# Minibinder design against a Bacteroidota RNA polymerase sigma factor

Target sequence: MAIRDNDIDAILIERVKEGDEKAFVQLVDKYKDLSLSLAHSIMKDRDKAEDVLQDAFIKVYEKAGSFKHQSAFSSWLYRIVVNTAYNALKKERKYREMDDFTLEGKGIENPPDSDKIRDGDRKKYIVMALERLRPDEALVLRLHYLCGYTIPEIHEITGFGNSKIKVDLHRGRGHMEEVLTDLLGDHVKDLL

Starting binder: MPYRFNPNPQTLEEFREALRASLLRVLDEAEEEGTSPEETRLHLAMVVGMWPDSQDVERLARR

All structures and effects described here were computed by comparing predicted interfaces, and none was measured.

1. T35W+L42F weakened predicted affinity and was dropped. The binder's loop residue Thr35 had made no stable contact, while Leu42, in helix 2, had rested against target Glu177 and Leu192. The variant could not be placed reliably, so neither substitution could be singled out.

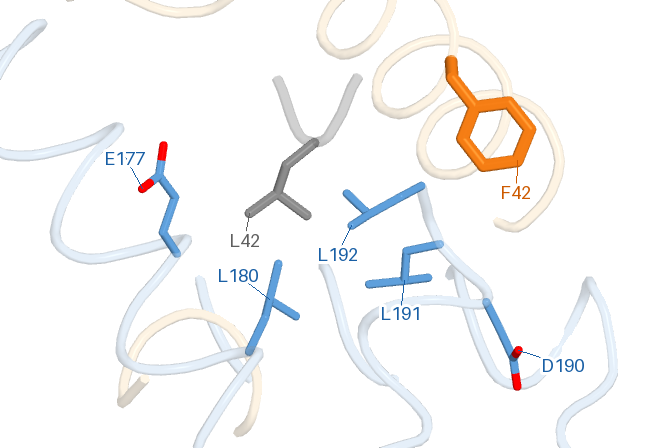
L42F overlaid on the earlier pose near target Glu177 and Leu192, with the old side chain gray, the new one orange and target residues blue. Only one of the repeated predictions is pictured each time, with dashes for its possible hydrogen bonds; the description keeps to bonds found in a majority of the models.

2. Under R25H+L42F+W51D, modelled binding was worse, and the starting design stayed. The binder's Arg25, in helix 1, had hydrogen-bonded to the backbone of target His144 and Gly148, and its loop residue Trp51 had leaned on target Leu146. Histidine's shorter reach or aspartate's charge beside a leucine may have hurt, but the variant's position was uncertain.

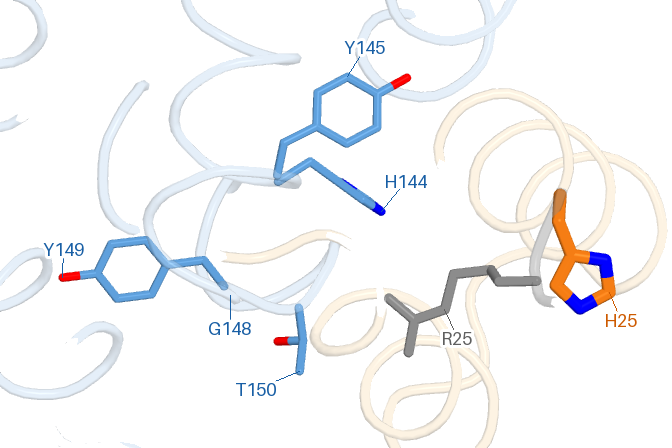
R25H beside target His144, Tyr145 and Gly148.

3. Following R25Y+E39L+D53F, the binder was expected to bind less tightly, and the substitutions were discarded. They removed a like-charge pairing of binder Glu39 with target Glu177, but also replaced binder Asp53, beside target Lys123, and Arg25. No dependable complex emerged; losing arginine's hydrogen-bond donors was a plausible cost.

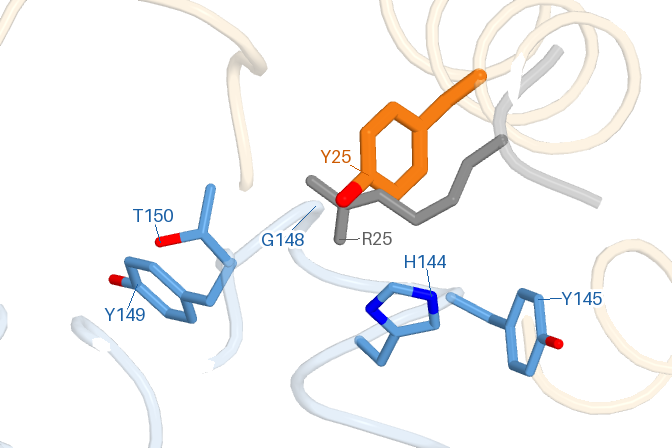
R25Y beside target His144, Tyr145 and Gly148.

4. P7T+S22F+M46W lowered predicted affinity and was set aside. The binder's Pro7 had sat against target Leu34, Cys147 and Tyr149, its Ser22 had grazed target Tyr145, and its Met46 had met target Leu141, Tyr145 and Met176. The larger rings may have crowded this surface, though no trustworthy pose showed it.

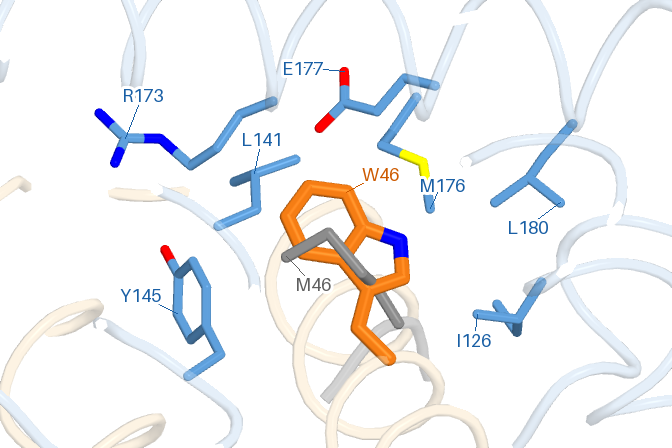
M46W among target Leu141, Tyr145 and Met176.

5. With N8Y+A45V+M46I, computed binding was better, making this the best design so far. In helix 2, Val45 settled against target Leu191, which alanine had only brushed, and Ile46 traded target Leu141 and Tyr145 for Ile126 and Leu180 while keeping Met176. Binder residue 8 moved from target Tyr31 to Asp33. Branched side chains probably suited the hydrophobic patch, although no substitution was tested alone.

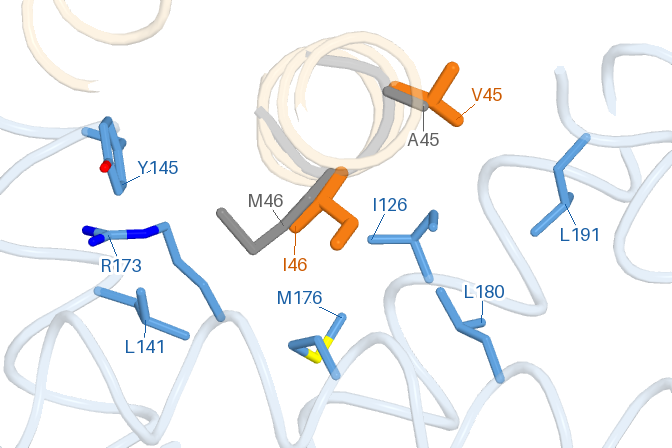
M46I and A45V near target Ile126, Met176, Leu180 and Leu191.

6. Following F5P+Y8N+T35W, the binder was predicted to bind far less tightly, so round 5's design stood. Binder Tyr8 had touched target Asp33, and Phe5 had lain along target Leu146 to Gly148, sharing a backbone hydrogen bond with Cys147. The variant had no reliable placement. Trp35 had now appeared in both this setback and round 1's, which made it a suspect.

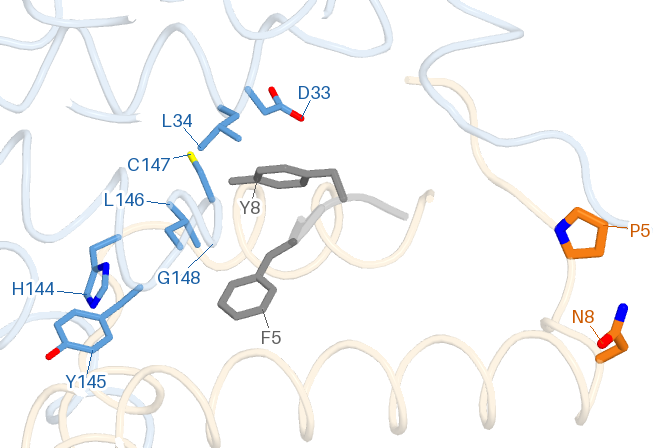
F5P and Y8N overlaid on the earlier pose near target Asp33, Leu146 and Cys147.

7. R4Y+Y8W+H43Q reduced predicted affinity and was not kept. Binder residue 4 gave up its salt bridge with target Glu153 to lie on Cys147 and Gly148, and Trp8 additionally reached target Leu34. Binder residue 43 switched its hydrogen bond from target Glu177 to Tyr145. The binder shifted, and its new contacts apparently did not repay the lost polar ones.

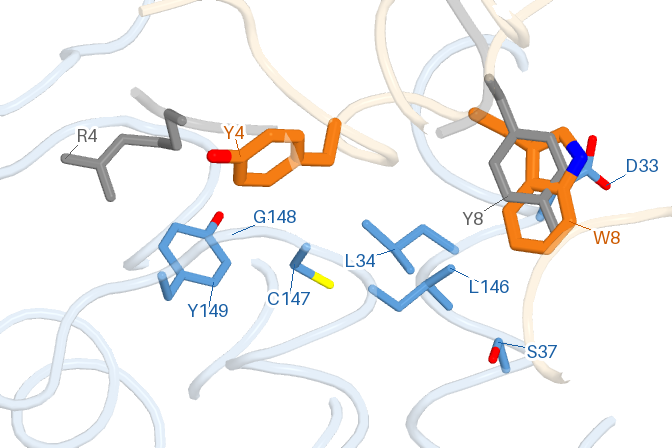
Y8W and R4Y near target Asp33, Leu34, Cys147 and Gly148.

8. Under P2I+W51F+L60R, modelled binding improved, and all were carried forward. Arg60, in helix 3, formed a salt bridge with target Asp33 where leucine had made no lasting contact, a plausible source of the gain. Phe51 lost tryptophan's hydrogen bond to the target Tyr145 backbone but kept the packing on Leu146 and the backbone bond to Lys123. Binder residue 2 stayed off the interface.

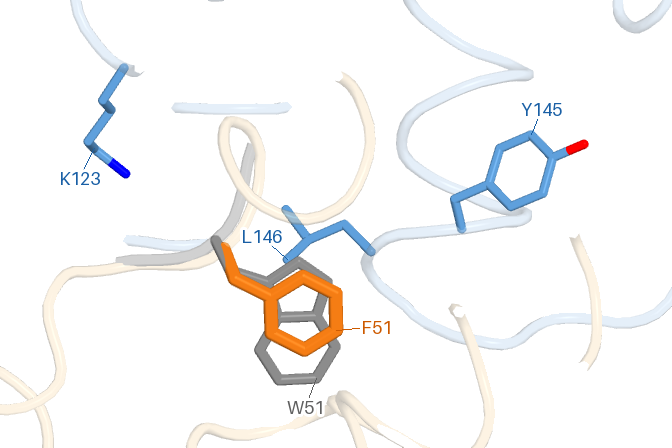
W51F beside target Lys123, Tyr145 and Leu146.

9. Following F5P+R25N+G49A, expected binding was far weaker, and round 8's design remained. Binder Phe5 had bonded to target Cys147 and Gly49 to target Lys123, both through the backbone, while Arg25 had bonded to target His144 and Tyr149. The variant's position was unresolved. Asparagine, like histidine and tyrosine earlier, probably could not reproduce arginine's long reach to the target backbone.

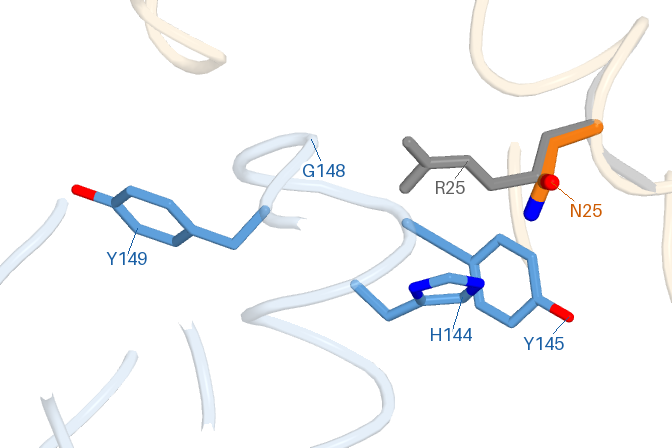
R25N overlaid on the earlier pose near target His144, Tyr145 and Tyr149.

10. F5P+Y8N+L42F raised predicted affinity and became the best design so far. Phe42 added target Val188 to leucine's contacts with Glu177 and Leu192. Pro5 left the interface, but the restored Asn8 hydrogen-bonded to target Tyr78 and the Lys30 backbone and nestled against Tyr31 and Leu34. Each substitution had appeared in a losing variant, so those losses probably reflected the accompanying changes or the earlier background.

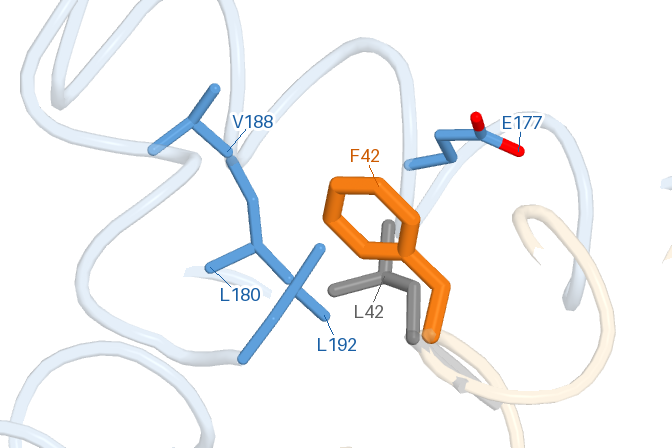
L42F among target Glu177, Leu180, Val188 and Leu192.

11. Under N8H+V48L+M50Y, computed binding was much worse, and the variant was dropped. It replaced the binder's hydrogen-bonding Asn8, its noncontacting Val48, and its Met50, which had fitted against target Leu130 and Leu141. A rigid, hydroxyl-bearing ring may suit those leucines less than flexible methionine, but the model offered no credible arrangement to check.

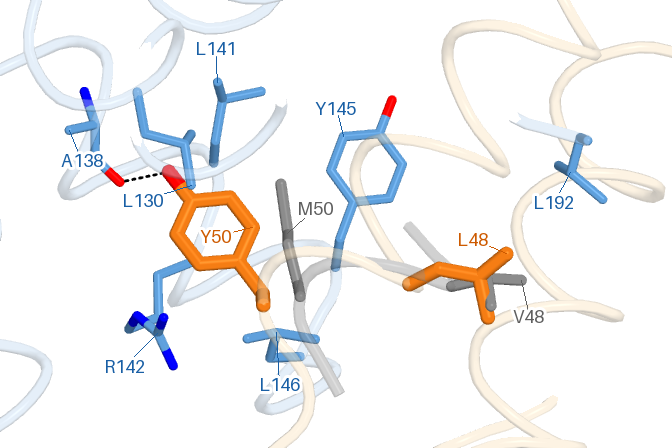
M50Y and V48L, with target Leu130, Leu141 and Tyr145.

12. Following E29Q+R41M+F51V, the binder was predicted to hold far less tightly, leaving round 10's design in place. Binder Glu29 had hydrogen-bonded to target His144 and Tyr145, Arg41 had lain against target Leu192, and Phe51 had covered target Leu146. Losing the carboxylate or the aromatic ring could have mattered, though the complex was too uncertain to tell.

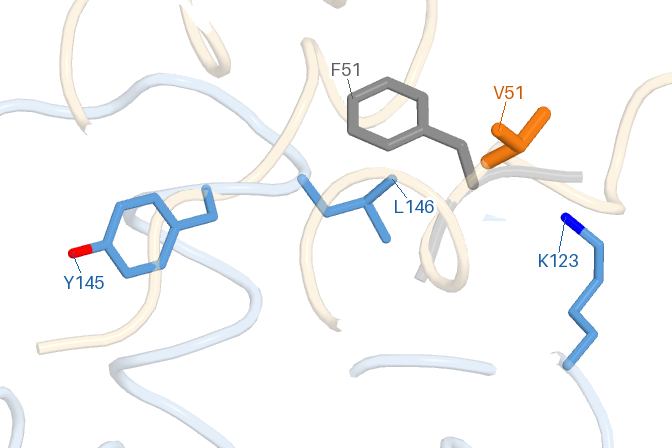
F51V overlaid on the earlier pose near target Lys123, Tyr145 and Leu146.

13. F42N+I46W+R63Y sharply weakened predicted affinity and was discarded. Small, polar Asn42 only skimmed target Glu177 and Leu192 and lost Val188. Trp46 spread beyond target Met176 to Arg173, Glu177 and Leu180, and Tyr63 removed a like-charge pairing with target Lys32 without making stable contact. These apparent benefits seemingly could not offset the lost hydrophobic packing at binder position 42.

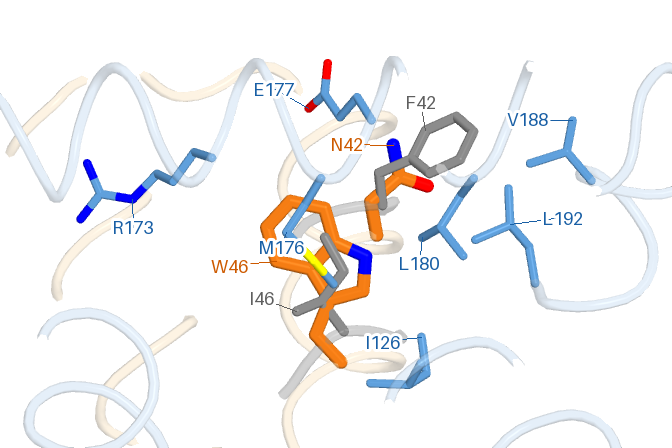
I46W and F42N near target Met176, Glu177, Val188 and Leu192.

14. With V26I+E29D, modelled binding was far worse, and neither was kept. Ile26 still touched target Tyr145, and Asp29 kept the hydrogen bonds to target His144 and Tyr145 but no longer packed against the tyrosine. Elsewhere, binder Arg60 lost its salt bridge with target Asp33. Such modest changes only partly explained the drop, but suggested a close fit around Tyr145.

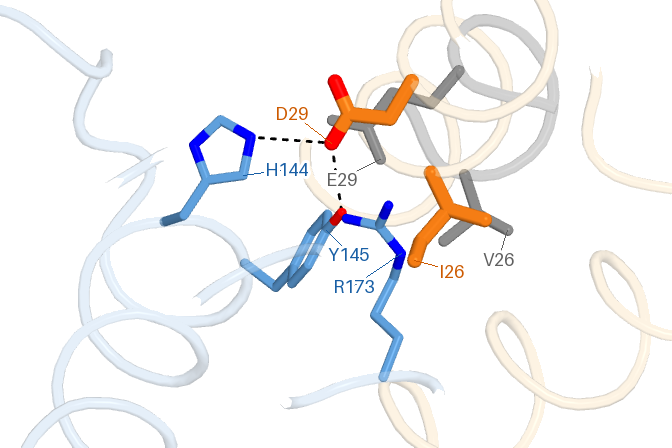
E29D and V26I beside target His144, Tyr145 and Arg173.

15. Following Q10R+D56E, the binder was expected to bind more tightly, and this became the best design so far. In the N-terminal loop, Arg10 stayed against target Lys30 but lost glutamine's hydrogen bond to its backbone. Residue 56, in helix 3, remained without stable target contact. The contacts did not explain the gain.

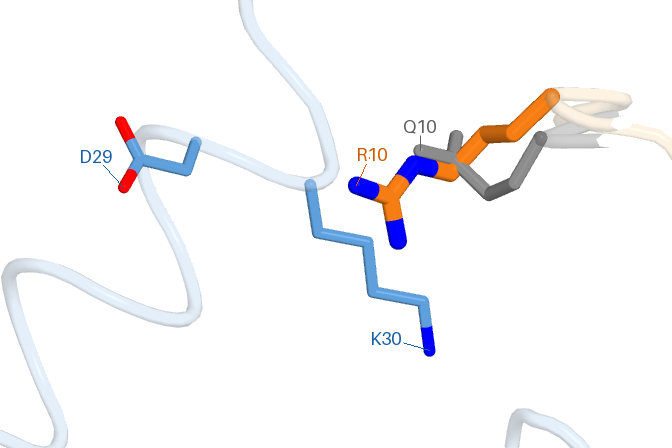
Q10R beside target Asp29 and Lys30.

16. H43I+I46M+D53S greatly reduced predicted affinity and was dropped. Ile43 kept the contact with target Arg173 but could not supply histidine's hydrogen bond to Glu177. Both it and Met46 now touched target Tyr145, while Ser53 hardly reached target Lys123. Binder Ser22 and Arg25 lost packing on target Tyr145 and His144, respectively. As in round 7, the missing Glu177 bond may have contributed.

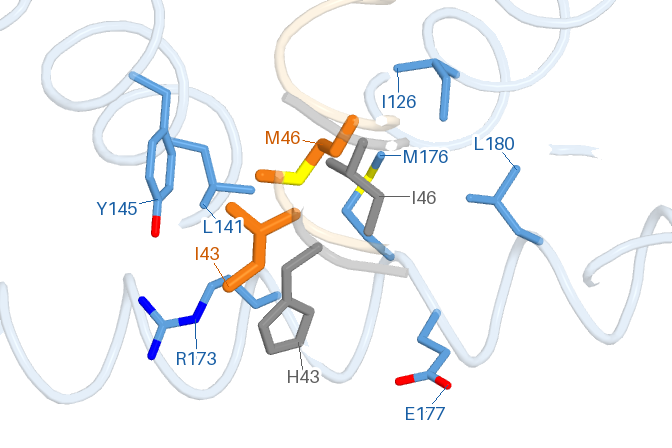
I46M and H43I near target Tyr145, Arg173, Met176 and Glu177.

The best design overall came from round 15. It carried P2I+F5P+Q10R+L42F+A45V+M46I+W51F+D56E+L60R and had a confidently modelled interface, with predicted binding far better than at the start.

Final binder: MIYRPNPNPRTLEEFREALRASLLRVLDEAEEEGTSPEETRFHLVIVVGMFPDSQEVERRARR

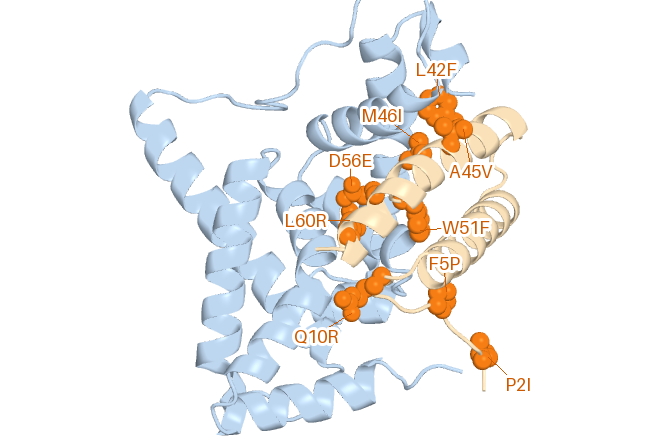
The whole final complex, with the target pale blue, the binder pale orange and side chains that differ from the start as orange spheres.

The predictions favored a polar grip around target His144 and Tyr145, made by binder Ser22, long Arg25 and full-length Glu29, with Val26 and Val47 against the tyrosine. Beside it they favored hydrophobic side chains: binder Phe42 and Val45 at target Leu180, Val188, Leu191 and Leu192, Ile46 on Met176, Met50 on Leu130 and Leu141, and an aromatic residue 51 on Leu146. At the edges they favored binder His43 bonding to target Glu177, Asn8 bonding to target Lys30 and Tyr78, and arginines near target Glu153 and Asp33.

They disfavored variants that replaced binder Arg25, Glu29 or His43, put tryptophan at 35 or 46, or placed a small polar residue at 42. Because substitutions always came in groups, these preferences remained inferences.